Engineer: Let me have the two sequences first.

Analyst: The target is the core domain of a ClpS adaptor protein from the alga *Emiliania huxleyi*, possibly one domain of a longer chain: KFKLLLFNDTMNKREYVARILQQSVPGLTAADAYLIMQKAHKSGMAVVGVFELAEAYCDLLKAGGLIASVTEDE
The binder is a nanobody, numbered straight along the chain as shown, and this is the first template: QVQLQESGGGLVQAGGSLRLSCAASGYTISNYAVGWYRQAPGKEREFVAAINSIGITAYADSVKGRFTISRDNAKNTVYLQMNSLKPEDTAVYYCAASYWANPSKAYWGQGTQVTVSS

Modelled complex:
């Protein structure tokens, strides 16, 4: 399983970022997506979660115009 | 019980085309991201393509321009159209989607073999 990361995004509106998160990553409520977006904005980066399919979600987030990456979850 | 069933694999000559299907039961695929993965003998499973709930698609660099993922919500089925096939595309192809109850985990299909001869 891999850790999915979201990075701060100055190009997209906050509402758009949260919507793309919720539509691409399973198990996120609207509130979860907003909190993750806010953490990325405040701290530069937020952990979205740990997923077996994290690479697919990362590539979907990037296709939606967001800045994302995966890293190994030890 | 959720099941994902791949079909459409087979033997094809290089340059040819195949369309894979992933039919879902017990699971409404239009609400989730669904992906295609592949595994060649002795190699790790690798990402191929995914589609999210609003139709945004993503592809591995090695298949961009040749493969197209799509979804038919009425049939609860995801497709992978594979064109311009190469011998290096030879693999077992799997579809996968997340568990509703534990989204960190995935449902995997049984896989369908694609063999591309030169």

Engineer: Where does the nanobody sit?

Analyst: On a mixed patch of the target. Helices supply I20, Q23, S24, E55, A56, Y57, D59, L60, A63 and G64; strands supply V50 and F51; loops supply P26, G27, E52 and L53. So there are greasy spots, polar spots and a cluster of acids, with the target's K1 close by. The binder's CDR2 lies along the helices, its CDR3 runs past P26, E52 and L53, and its framework residues Y37, F47 and W108 add contacts of their own. All of these structures, and every verdict on binding, are computed predictions; nothing has been measured.

Engineer: The first design is T57S/S98I. In the binder, T57 at the end of CDR2 only grazes the target's L60 and A63, while S98 in CDR3 rests against P26. With respect to the target, does this variant bind more tightly than the template?

Analyst: No; binding is predicted to be much weaker, and the template stays as it is. The model no longer settles on a placement for the binder, so there are no new contacts to read. One possible factor is that isoleucine is much bulkier and greasier than serine, but the two changes are not separated.

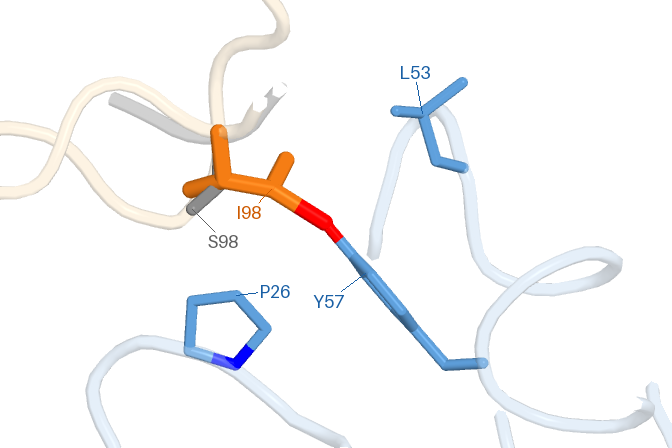
Close-up of S98I, with the old side chain in gray, the new one in orange and the target's P26, L53 and Y57 in blue. Here and below, any dashes link polar atoms that lie close in one sampled model; the text counts only contacts that most of the models share.

Engineer: Next is K105S, late in CDR3. The lysine lies loosely near the target's K1 and E52. True or false: this change would boost the binder's affinity for the target.

Analyst: True, predicted affinity goes up, and K105S joins the template. The new serine hydrogen-bonds to K1, and I56 in CDR2 now also touches G64. A likely reason is charge: lysine puts a second positive group near K1, whereas serine is neutral and can still hydrogen-bond.

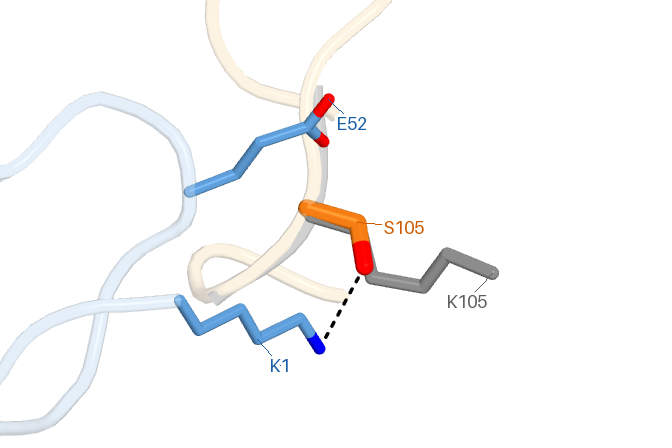
Close-up of K105S, with the target's K1 and E52.

Engineer: Now I54D/S105R. I54 in CDR2 lies against the target's Q23, and S105 holds that hydrogen bond to K1. Is the pair harmful or helpful?

Analyst: Harmful, apparently, with a large predicted loss, so the template is unchanged. D54 keeps touching Q23 and even forms a salt bridge with the target's R19, but R105 brings a positive charge close to K1. That repulsion may contribute, though the pair can't tell us which change does the damage.

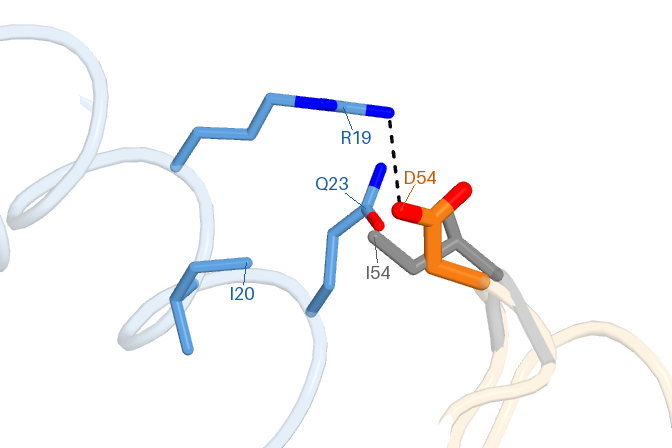
Close-up of I54D, with the target's R19, I20 and Q23.

Engineer: Then S104G, one residue earlier in CDR3. S104 hydrogen-bonds to the target's K1, and its backbone pairs with the backbone of E52. Before I put it on the order sheet, tell me: does it hurt binding to the target?

Analyst: No, it's essentially neutral in the predictions, and the template stays put. Glycine has no side chain to reach K1, but the backbone pairing with E52 survives. The K1 bond from this position seems to be worth little.

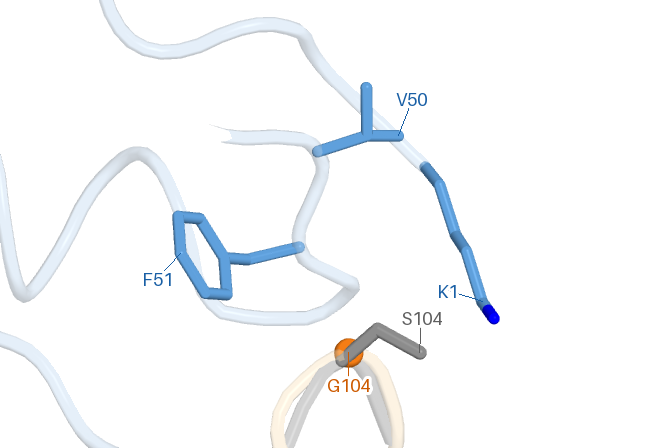
Close-up of S104G, with the target's K1, V50 and F51.

Engineer: A four-part design: A33P/I54V/S98P/S104G. A33 in CDR1 touches the target's Y57, I54 covers Q23, S98 rests on P26, and S104 has the K1 and E52 bonds you just described. Does the set reduce binding to the target?

Analyst: No, it increases predicted binding, and all four changes enter the template. P33 now reaches S24 and P26 as well as Y57. V54 stays on Q23, P98 stays on P26, and G104 keeps its backbone bond to E52. F47 gains contact with E55, while S53 loses a hydrogen bond to Q23 and I56 lets go of G64. S104G alone was neutral, so the gain probably lies in the other three or in the combination; compact, nonpolar side chains appear to suit these spots.

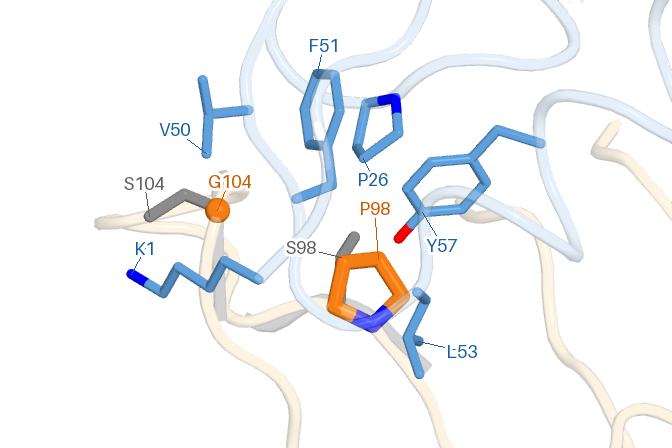
Close-up of S104G and S98P, with the target's K1, P26, V50, F51, L53 and Y57.

Engineer: P33L/Y59F next. P33 touches the target's S24, P26 and Y57; the binder's Y59, at the edge of CDR2, only skims the target's D59. What's the binding verdict?

Analyst: Unfavorable: much weaker predicted binding, and the template holds. L33 touches Y57 and L60 but gives up S24 and P26, and F59 still only skims D59. Nearby, N52 loses S24, S53 loses its bond to the backbone of Q23, and I56 loses A63. Leucine is larger than proline and may crowd CDR2 off its contacts, though Y59F could share the blame.

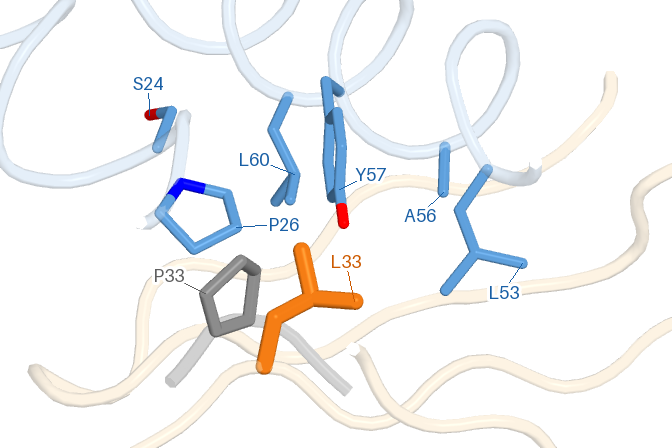
Close-up of P33L, with the target's S24, P26, L53, A56, Y57 and L60.

Engineer: Back in CDR3, N102D/S105K. N102 has no lasting contact with the target, and S105 hydrogen-bonds to K1. With respect to the target, does this variant bind more tightly than the template?

Analyst: No, predicted binding is essentially unchanged, so the template stays. D102 still meets nothing on the target, and K105 hovers near K1 and E52 without a firm contact. Lysine costs nothing here, although removing it helped earlier. The added negative charge of D102 might offset it, or the newer template might tolerate it better; the contacts don't decide.

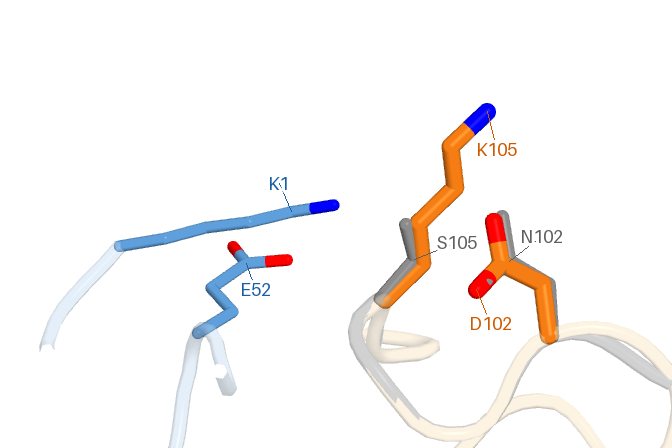
Close-up of S105K and N102D, with the target's K1 and E52.

Engineer: P33Y/P103I. P33 is on the target's S24, P26 and Y57, and P103 in CDR3 is on P26 and G27. True or false: the pair would boost the binder's affinity for the target.

Analyst: False; predicted affinity goes down, and by a lot. The template is kept. Y33 spreads over P26, L53, A56, Y57 and L60, I103 adds F51, and N52 gains a bond to the backbone of Q23, yet I56 loses A63. More contacts don't mean a better design here. Tyrosine's bulk may be the problem, but P103I is mixed in.

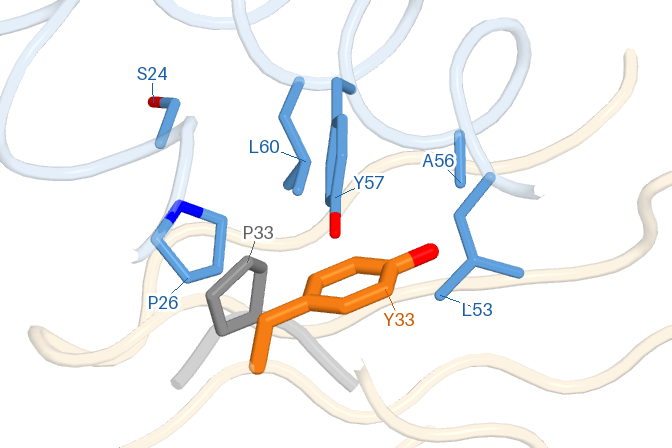
Close-up of P33Y, with the target's S24, P26, L53, A56, Y57 and L60.

Engineer: N31G/Y99S, in CDR1 and CDR3. Neither old residue has a lasting contact with the target. Harmful or helpful?

Analyst: Helpful, apparently: predicted binding improves, and both changes go into the template. G31 and S99 don't touch the target either, so the contacts offer no explanation, and the two effects can't be separated.

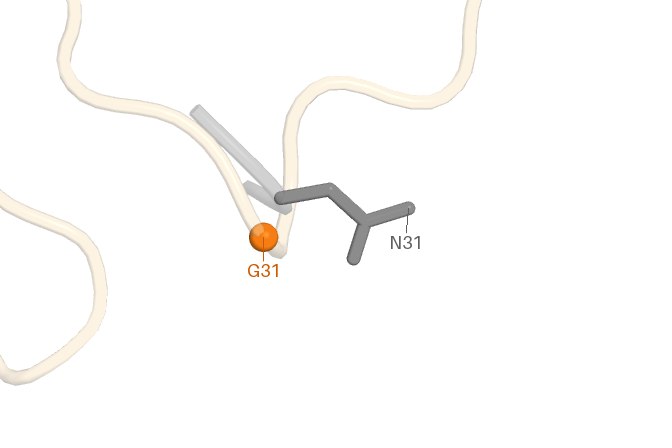
Close-up of N31G; no target residue is close enough to be drawn.

Engineer: I56W/A96L. I56 in CDR2 sits on the target's A63, and A96 at the start of CDR3 sits on L53. Before I put it on the order sheet, tell me: does it hurt binding to the target?

Analyst: Yes, predicted binding suffers badly, and the template stays. W56 covers I20, A63 and G64, L96 still touches L53, and A106 picks up E52. In exchange, P33 loses S24 and W108 loses L53. Both new side chains are bigger than the ones they replace, which may push neighbors out of place; which one matters more is unknown.

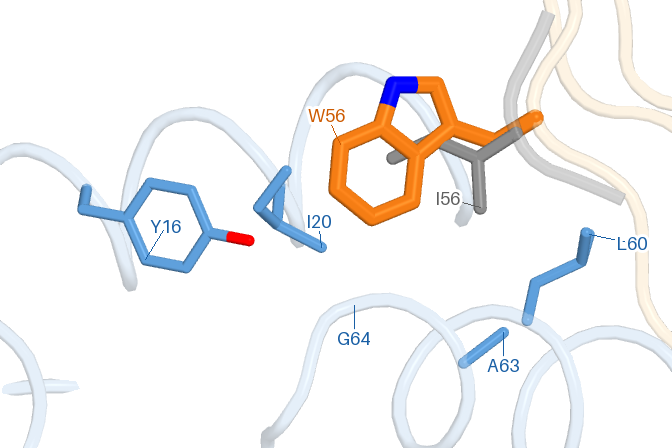
Close-up of I56W, with the target's Y16, I20, L60, A63 and G64.

Engineer: T57R/A106W. T57 only brushes the target's L60 and A63. A106, near the end of CDR3, rests on L53 and bonds to E52 through its own backbone. Does the pair reduce binding to the target?

Analyst: Yes, it reduces predicted binding sharply, so the template is untouched. The model finds no placement it can trust, which leaves no new contacts to discuss. Swapping a tiny alanine for a very large tryptophan in the middle of the interface is a plausible cause, but T57R also adds size and charge.

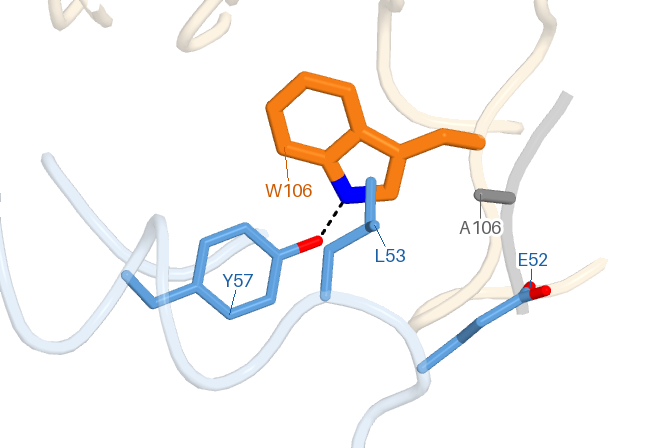
Close-up of A106W, with the target's E52, L53 and Y57.

Engineer: P33Y by itself, then. The proline still touches the target's S24, P26 and Y57. What's the binding verdict?

Analyst: Unfavorable: much weaker predicted binding, and the template keeps its proline. Y33 reaches L53, A56, Y57 and L60, and W108 gains E52, but S24 and P26 are lost from position 33 and I56 again loses A63. With no partner change to blame, the large aromatic ring itself looks too big for this spot.

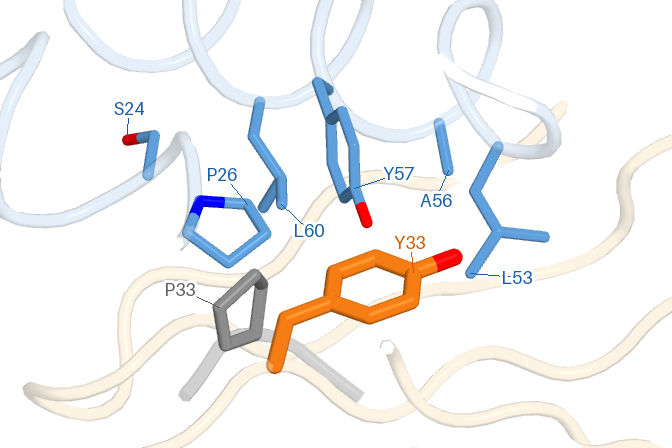
Close-up of P33Y, with the target's S24, P26, L53, A56, Y57 and L60.

Engineer: N52V/A106E. N52 in CDR2 touches the target's Q23, S24 and L60 and hydrogen-bonds to S24; A106 has its L53 contact and its backbone bond to E52. With respect to the target, does this variant bind more tightly than the template?

Analyst: No; binding is predicted to be much weaker, and nothing is carried forward. Once more the binder has no reliable placement. Valine can't make the side-chain hydrogen bond to S24, and E106 would put a negative charge near the target's E52. Either could hurt, and the pair doesn't say which does.

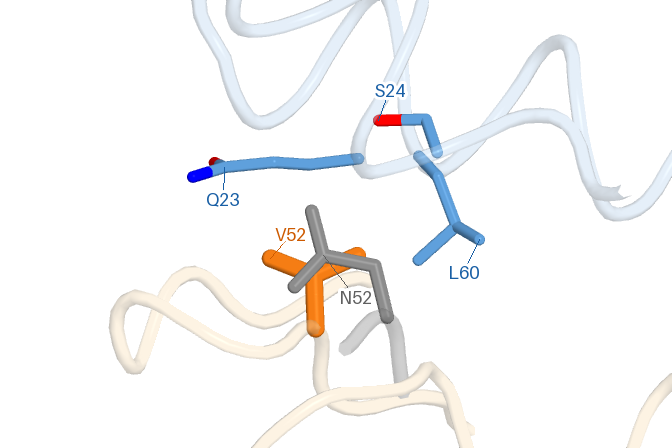
Close-up of N52V, with the target's Q23, S24 and L60.

Engineer: P33A, which restores the original residue in CDR1. The proline is on the target's S24, P26 and Y57. True or false: this would boost the binder's affinity for the target.

Analyst: False; predicted affinity stays level, and the template keeps P33. A33 touches only Y57, so the additional proline contacts seem to add little. Both residues are small, which may be what counts.

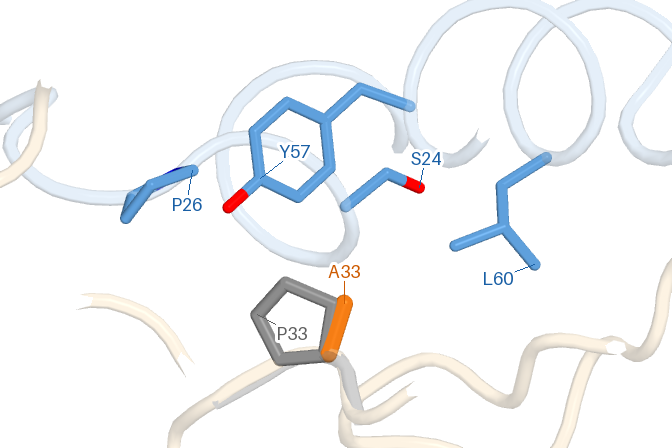
Close-up of P33A, with the target's S24, P26, Y57 and L60.

Engineer: P33A/G104S restores two original residues. P33 has the same three contacts, and G104 has only its backbone bond with the target's E52. Harmful or helpful?

Analyst: Neither, apparently: no real change is predicted, and the template stands. A33 touches Y57, S104 regains its bond to K1 and keeps the one to E52, and Y32 now meets P26. This agrees with the earlier sign that the K1 bond from position 104 is dispensable.

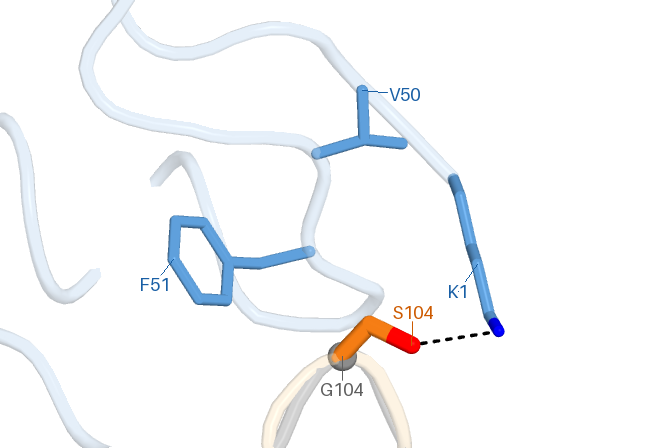
Close-up of G104S, with the target's K1, V50 and F51.

Engineer: Y32M/A96R. Y32 in CDR1 lightly touches the target's P26, and A96 sits on L53. Before I put it on the order sheet, tell me: does it hurt binding to the target?

Analyst: Yes, predicted binding suffers heavily, and the template remains. M32 settles against P26, and R96 forms a salt bridge with E52 while still touching L53. But W108 loses both its hydrogen bond to E52 and its contact with L53. The long arginine may displace the tryptophan, though Y32M isn't ruled out.

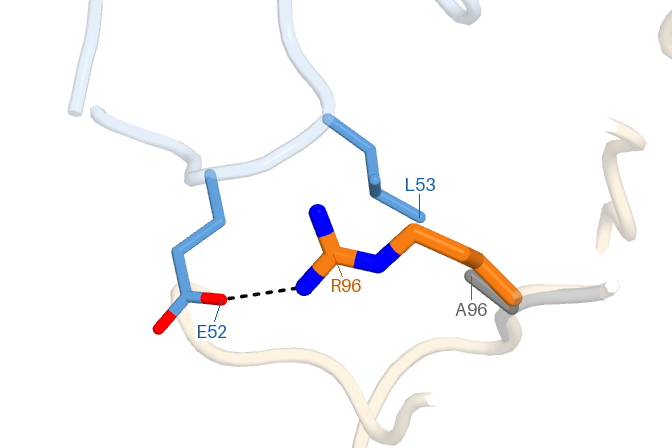
Close-up of A96R, with the target's E52 and L53.

Engineer: I29F/W100T, in CDR1 and CDR3. Neither old residue has a lasting contact with the target. Does the pair reduce binding?

Analyst: No, it increases predicted binding, and both changes are carried forward. F29 and T100 don't touch the target either, so the interface doesn't explain the gain or say which change earns it.

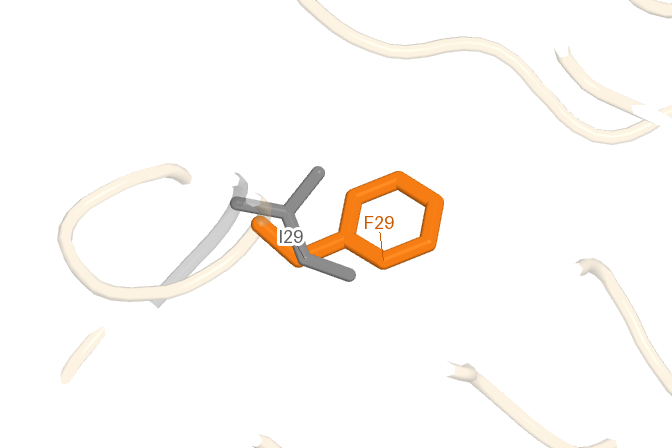
Close-up of I29F; no target residue is close enough to be drawn.

Engineer: Which design comes out best overall?

Analyst: This last one, predicted to be far better than the start. Its changes are I29F/N31G/A33P/I54V/S98P/Y99S/W100T/S104G/K105S, giving: QVQLQESGGGLVQAGGSLRLSCAASGYTFSGYPVGWYRQAPGKEREFVAAINSVGITAYADSVKGRFTISRDNAKNTVYLQMNSLKPEDTAVYYCAAPSTANPGSAYWGQGTQVTVSS

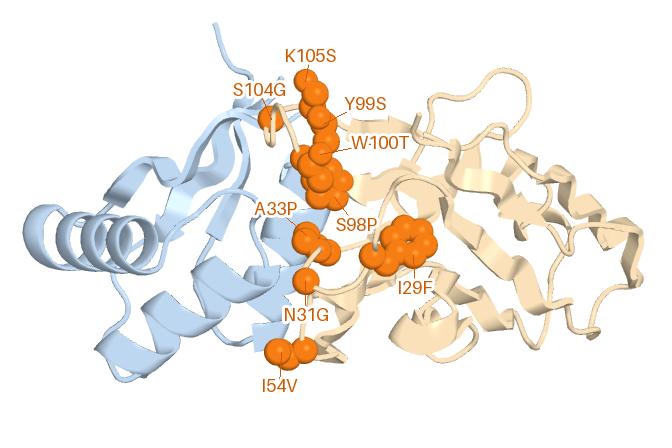
The whole final complex, target in pale blue and binder in pale orange, with the side chains that differ from the start as orange spheres.

Engineer: So what does this target want from a binder?

Analyst: The predictions favor small, snug side chains over large ones. At position 33, facing the target's Y57, alanine and proline do equally well, while tyrosine alone is costly and leucine fails in a pair. Alanines at 96 and 106, against L53, also look worth keeping: every larger replacement fails, though always alongside another change.

In CDR2, the favored pattern is N52 on Q23, S24 and L60, S53 bonding to Q23, a modest greasy residue at 54 on Q23, and I56 on A63. Valine at 54 belongs to a successful set, but its own share is unknown. In CDR3, prolines at 98 and 103 suit P26, again without proof from single changes. The framework's F47 and W108 hold steady contacts, and designs that cost W108 its hold on L53 do badly.

Near K1, be wary of positive charge: replacing K105 with serine helps at first, yet lysine is later tolerated beside N102D. Position 104 can be serine or glycine, since its backbone makes the bond to E52 that persists.

Above all, don't judge a change by its new contacts alone. Several designs gain contacts or a salt bridge and are still predicted to bind much worse, often as neighbors lose their grip. And residues that never touch the target, such as those at 29, 31, 99 and 100, are still worth exploring, even though the contacts can't say why.